The target was the putative snRNP Sm-like protein from a Nitrosopumilales archaeon.

Target sequence: MSSDIVNILEGCINKVIRIRLRNNRMIRGTLQTFDIYMNLTLSKSEDITDDEAENLDHILLRGDNIIAVYLPDN

Starting nanobody, numbered sequentially along the chain: QVQLVESGGGLVQAGGSLRLSCAASGLSGSAVYNGWFRQAPGKEREFVAAIWWDGITYYADSVKGRFTISRDNSKNTQYLQMNSLKPEDTAVYYCAAVDPATYSGEITYLYWGQGTQVTVSS

Computed backbone of the complex, before any changes:
């Protein structure tokens, strides 16, 4: 149900999350905003797929390209 | 090419108001996302407010209840109404937008304006 996902994402606002994309890239960044389609904007973002992280800064990720969202560490 | 131009910055006394505007040209359509960010000297650029294509808005905790983002899609212009200004709001304010054409990628970068100075005196 989309309401459960919205509640989870609301809880992640201003927290660092990791996102796996369809192209197998792993993105780490601070969740700033999202819309009803799970399009995300992130700040202080990095592409961490490889050993050496690549800074991306402020980005938008399309919801249909996201295969997993990893919540903040516990 | 996409170009964003801010206006409306200036000097204002604490408790006052300013309205910032950001006109976009060269977008392939209405922006998917519009945002405002700010940067004080010696600090990192920080998020202020955003409005999505569907009208959903977000605000940084430090500005909630005082600032309002809006937009006029017919003019490709976004606004930031800034009320009850405080000295800590002093910064260069940048508008940002996501162009529909660039939205098709897996990672989409924001377009940025050049910035407008807001100075709030105590």

Every structure and outcome here reflects a computed view of the interface, not a laboratory measurement.

## Mutant 1

With Y103W and Y109R, both in CDR3, predicted binding to the target probably deteriorated. Tryptophan stayed against target N39, L60 and R62 but traded the hydrogen bond to N39 for a backbone bond to R62. Arginine kept target L56 and lost I59. The starting design remained the parent sequence, the best design so far.

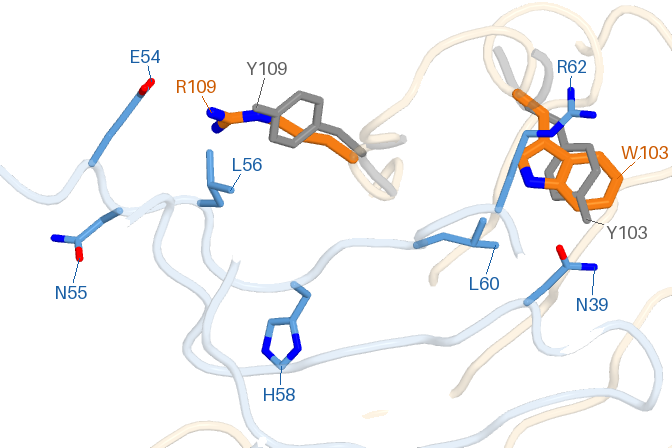
Y103W and Y109R near target N39, L56, L60 and R62, with old side chains gray, new ones orange and target residues blue. Each close-up shows one of several predicted models, with close polar atoms joined by dashes; the text goes by what most predictions agree on, which may be fewer bonds.

## Mutant 2

The modelled interface for T108M and L110V in CDR3 was far worse than that of the parent sequence. Methionine kept the backbone hydrogen bond with target L60 but leaned on R62, while valine gained a backbone bond with target H58. The nanobody shifted, and its W52 and W53 lost hydrogen bonds to target T33 and D35.

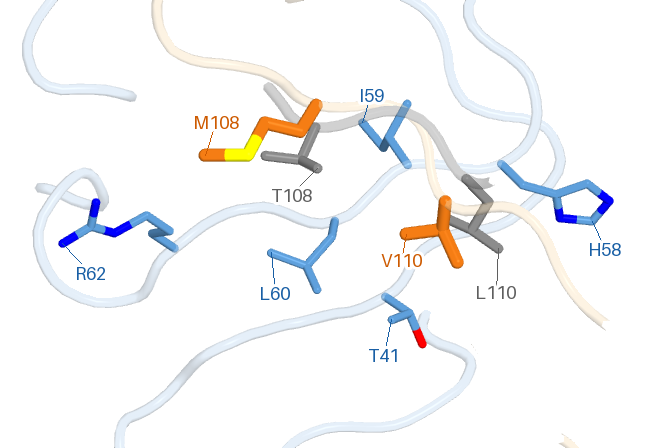
T108M and L110V beside target H58, I59, L60 and R62.

## Mutant 3

Modelled with the target, the Y33R, D54I and T108F mutant seemed a far weaker binder. In CDR1, arginine left target T41 for L60; in CDR2, isoleucine found no lasting partner; and phenylalanine added target R62. The nanobody moved, breaking the salt bridge from its framework E44 to target K44. No single replacement could be blamed.

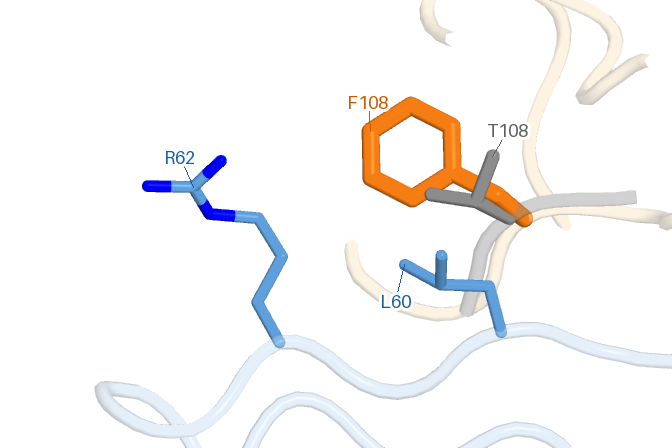
T108F beside target L60 and R62.

## Mutant 4

For W53V and Y58I in CDR2, predicted binding probably weakened. Valine lost the hydrogen bond to target D35 and the contacts with I36 and Y37. Isoleucine retained target T33 but lost F34, including the bond to its backbone. Both new side chains were smaller and unable to hydrogen-bond, a plausible cause.

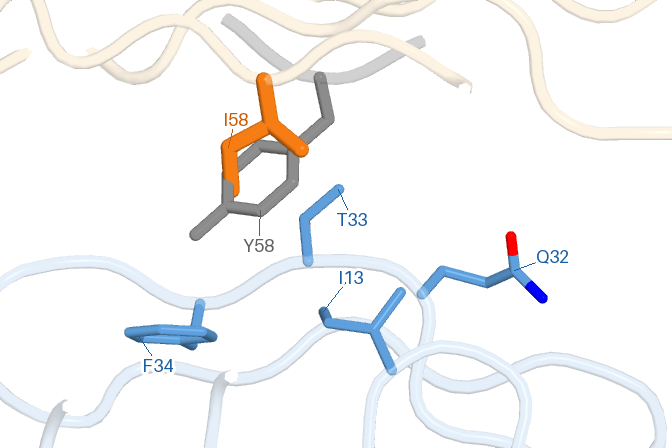
Y58I near target Q32, T33 and F34.

## Mutant 5

The computed interface for W52I and I107Q was far poorer than the parent's, and the nanobody could not be placed reliably. In CDR2, W52 had covered target T33 to D35, N39 to T41, and L60. In CDR3, I107 had nestled among target L21, I27, I59 and L61. Removing the broad ring, putting an amide in that hydrophobic patch, or both, probably cost an anchor.

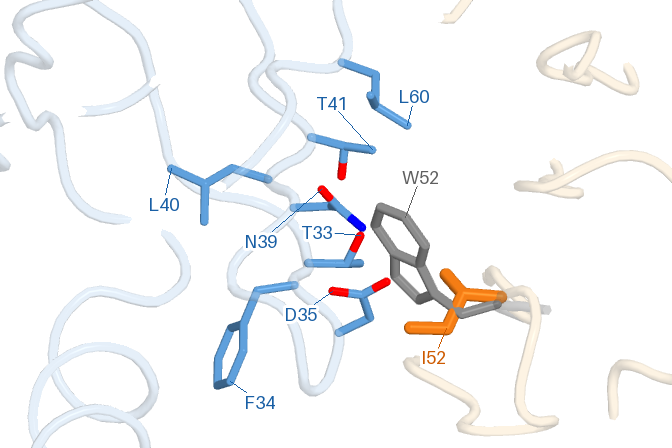
W52I, laid onto the parent's pose, among target T33, F34, D35, T41 and L60.

## Mutant 6

In the modelled complex, the I56W, E106S and Y109F mutant appeared to bind more weakly. The new CDR2 tryptophan bonded to the backbone of target F34, but binder Y58 lost that bond and binder W53 lost its bond to target D35, suggesting competition for space. In CDR3, serine bonded to target N23 but left N65, while phenylalanine preserved the tyrosine's contacts.

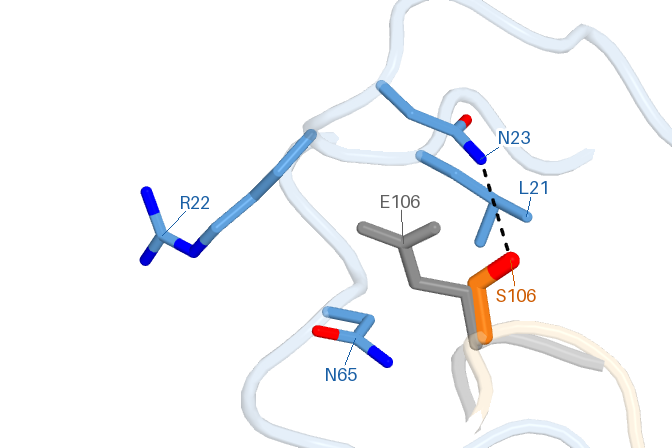
E106S near target N23 and N65.

## Mutant 7

With Y58H and P100Y, predicted binding probably improved, and this mutant became the parent sequence. Histidine retained target T33 and F34 and the bond to the F34 backbone, while CDR3 position 100 had no stable contact before or after. Binder W52 gained a bond to that same backbone, W53 disengaged, and binder D54 approached target D35 despite their like charges. These mixed changes did not clearly explain the gain.

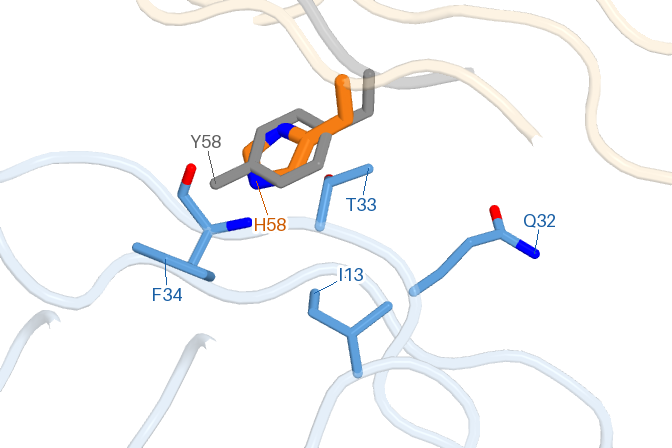
Y58H beside target T33 and F34.

## Mutant 8

The predicted interface for V32I and Y109R was about equal to that of the new parent. Isoleucine in CDR1 only grazed target L60. Arginine gave up target I59 but bonded to the backbone of L56, possibly an even trade. Neither replacement was kept at this step.

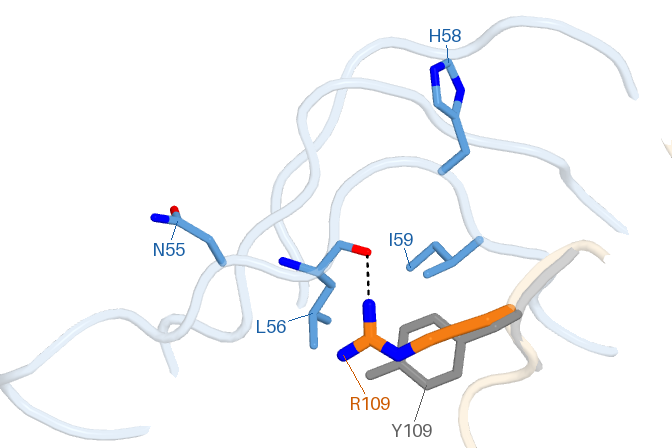
Y109R near target L56, H58 and I59.

## Mutant 9

The I56V, E106D and Y109R mutant, modelled with the target, seemed a stronger binder and became the parent sequence. Valine kept target D35 but lost I36, aspartate exchanged packing against target N23 and N65 for a hydrogen bond to N23, and arginine only skimmed the surface. Binder Y33 gained target L60 and binder I107 gained target L56, although binder Y103 lost hydrogen bonds. Better hydrophobic packing may have helped, but no replacement could be credited alone.

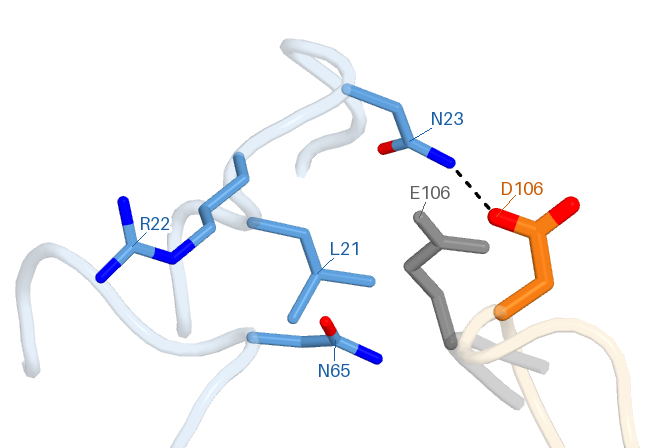
E106D near target N23 and N65.

## Mutant 10

For V32I and W52F, predicted binding probably stayed the same, and the parent stood. Isoleucine made no lasting contact. Phenylalanine lost the tryptophan's hydrogen bonds and some of its reach but still covered target T33, F34, D35 and T41. An aromatic face therefore seemed to matter more here than the indole's hydrogen bonding.

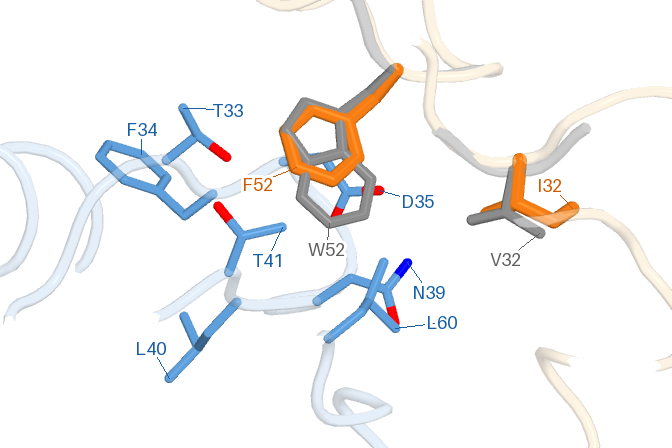
W52F and V32I with target T33, F34, D35, T41 and L60.

## Mutant 11

Combining V32I and W52F with V98A gave a modelled interface likely on a par with the parent's. Phenylalanine again covered target T33 to D35, and isoleucine now reached target N39 and L60. Alanine in CDR3 still touched target L60, suggesting that a small nonpolar group sufficed. The parent was retained.

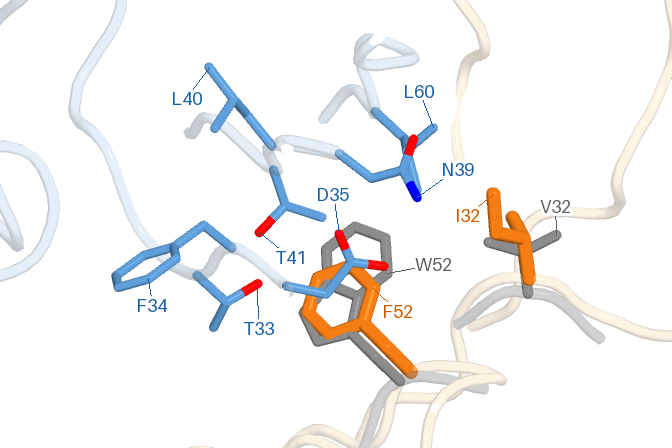
W52F and V32I near target T33, F34, N39 and L60.

## Mutant 12

The D99S and I107V mutant seemed no different as a binder when modelled, and was set aside. CDR3 position 99 stayed clear of the target. Valine lost target L21 and I27 but held L56, I59 and L61, so partial filling of this hydrophobic patch appeared adequate.

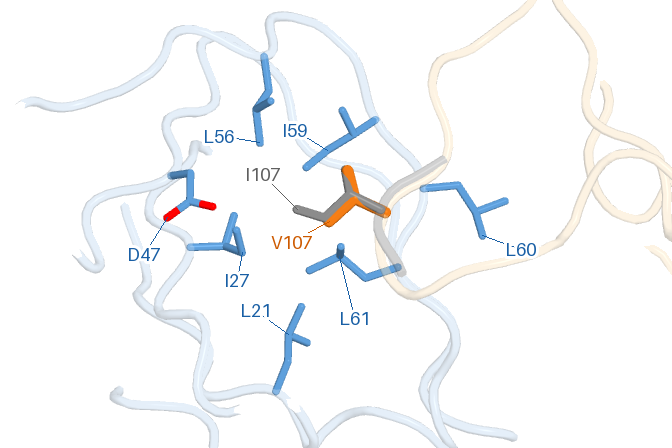
I107V among target L21, I27, L56, I59 and L61.

## Mutant 13

With V32I and T102Y, predicted binding probably held steady. Isoleucine only brushed target N39 and L60. The CDR3 tyrosine reached target R62, which threonine had not, but the added contact brought no evident benefit and the parent stayed.

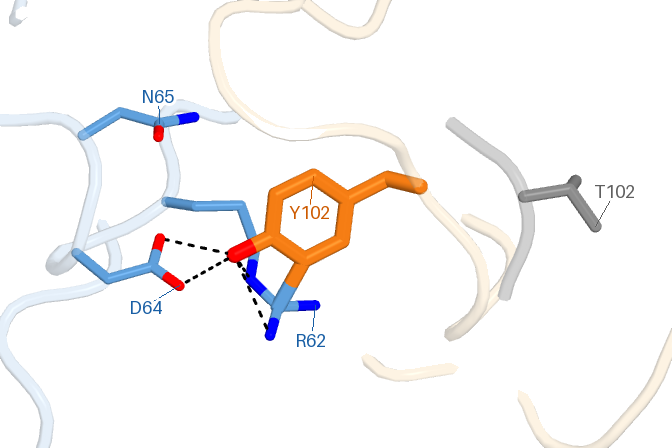
T102Y near target R62, D64 and N65.

## Mutant 14

The computed interface for Y33H and T108K was far worse than the parent's, with no dependable placement of the nanobody. Binder Y33 had rested against target T41 and L60, and binder T108 had paired with the L60 backbone. Lost tyrosine packing or a lysine charge near target R62 might have been responsible, but there were no reliable new contacts to judge by.

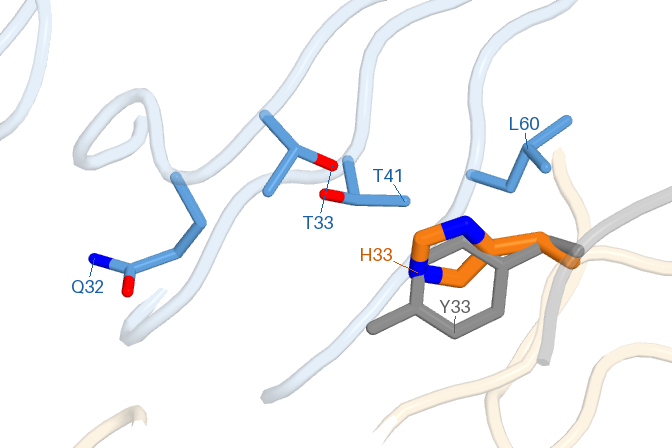
Y33H with target T33, T41 and L60.

## Mutant 15

Modelled in complex, the G105Q and T108I mutant appeared to bind much like the parent, which stayed. Glutamine lost the CDR3 glycine's backbone bond to target N65. Isoleucine kept the backbone pairing with target L60 and added packing against L60 and R62, while binder Y103 regained its bond to target N39. Threonine itself thus seemed dispensable.

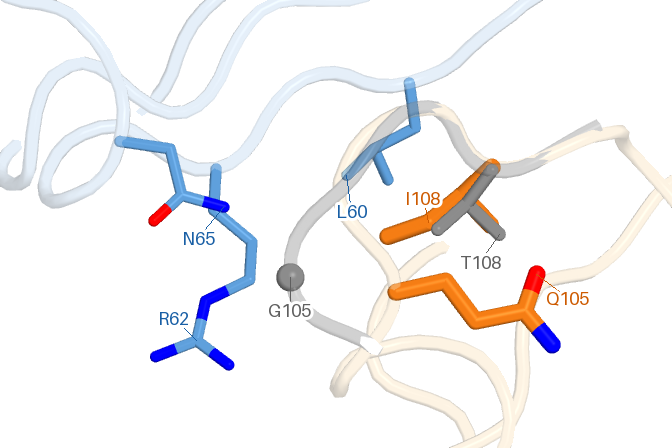
T108I and G105Q beside target L60, R62 and N65.

## Mutant 16

For Y103W and G105S, predicted binding was probably unchanged, and neither was adopted. Where tyrosine had touched only target R62, tryptophan added N39, L60 and a backbone bond to R62. Serine lost the bond to target N65. The effects may have cancelled, or both may have been small.

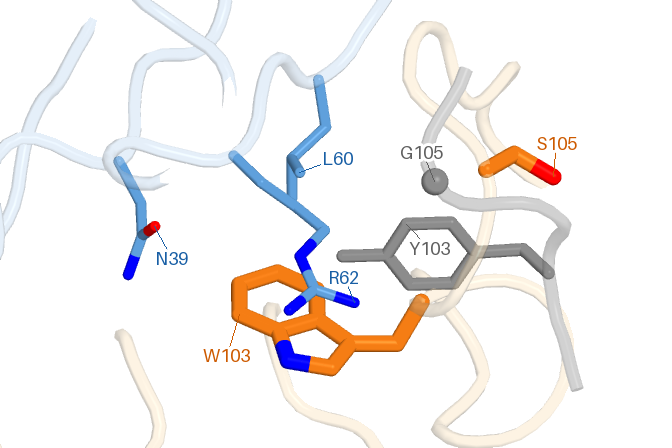
Y103W and G105S near target N39, L60 and R62, with the old binder laid onto the new pose.

## Mutant 17

The modelled interface for D54Y, H58R and V98T fell far below the parent's. Tyrosine replaced the like-charge pairing with target D35 by a hydrogen bond but lost target I36, including a bond to its backbone. Arginine added a salt bridge to target E10, and threonine still met target L60. These contacts did not explain so large a drop, though a hydroxyl against leucine may have contributed.

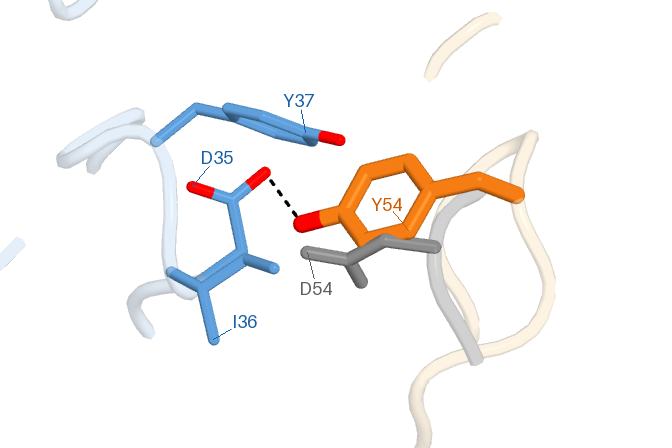
D54Y beside target D35, I36 and Y37.

## Mutant 18

The Y33I, G105A and T108H mutant seemed a far weaker binder in the prediction, which settled on no trustworthy arrangement. The original residues had supplied packing against target T41 and L60 and backbone bonds to N65 and L60. As in mutants 3 and 14, binder positions 33 and 108 changed together, so their effects could not be separated.

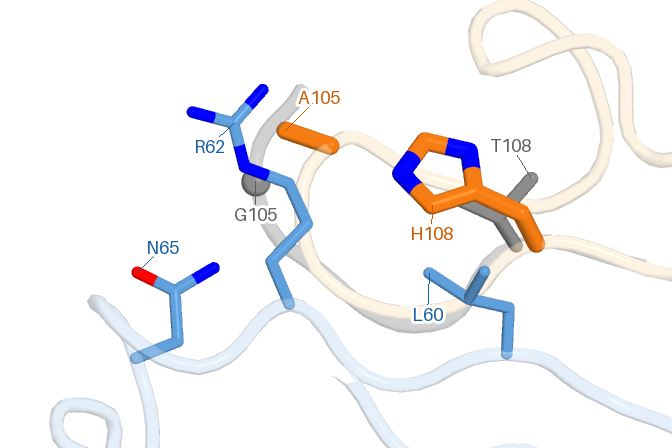
T108H and G105A with target L60, R62 and N65.

## Mutant 19

With I107V, T108L and R109N, predicted binding probably remained level, leaving the parent in place. Valine held only target I59 and L61, leucine preserved the backbone pairing with target L60, and asparagine was as loosely engaged as arginine. A new salt bridge from binder D106 to target R25 may have offset the reduced packing.

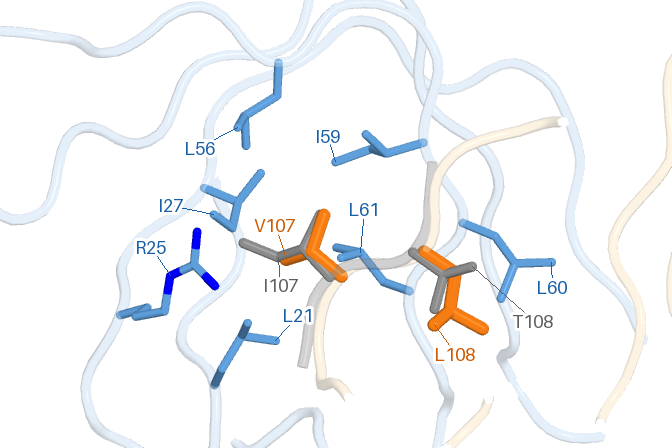
I107V and T108L near target I59, L60 and L61.

## What the predictions favored

The best design was mutant 9, which carried I56V, Y58H, P100Y, E106D and Y109R and had a confidently predicted interface.

Final sequence: QVQLVESGGGLVQAGGSLRLSCAASGLSGSAVYNGWFRQAPGKEREFVAAIWWDGVTHYADSVKGRFTISRDNSKNTQYLQMNSLKPEDTAVYYCAAVDYATYSGDITRLYWGQGTQVTVSS

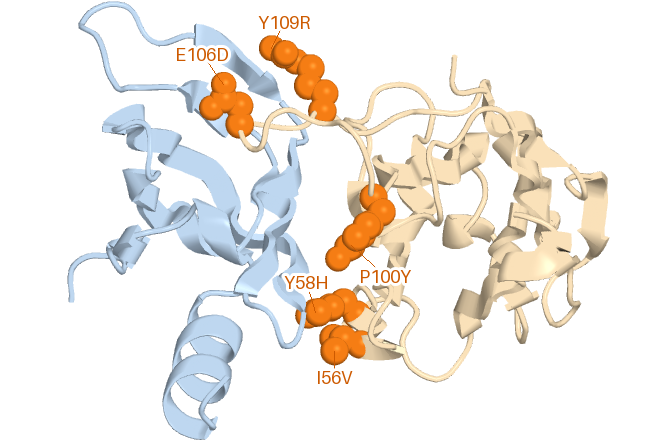
The final complex, with the target pale blue, the binder pale orange and side chains differing from the start as orange spheres.

The predictions favored a binder that gripped two regions. In CDR2, an aromatic residue at 52, tryptophan or phenylalanine, covered target T33 to D35, supported by a hydrogen-bonding ring at binder position 58. In CDR3, isoleucine or valine at 107 sat against target I59 and L61, while the backbone of binder residue 108 paired with target L60, accepting threonine, isoleucine or leucine. Binder Y33 and a small nonpolar residue at 98 also met that leucine. Framework F37, F47 and W112 added packing around target Q32, T33 and H58, and framework E44 formed a salt bridge with target K44.

Binder positions 32, 99, 102, 103, 105 and 109 tolerated change in at least some combinations, though extra contacts alone did not ensure better predicted binding. The predictions argued against replacing binder Y33 together with T108, losing both the ring at 52 and the hydrophobic group at 107, or trimming 53 and 58 to aliphatic side chains. They also strongly disfavored T108M with L110V, and D54Y with H58R and V98T. Each warning applied to a combination, since no replacement was tried alone.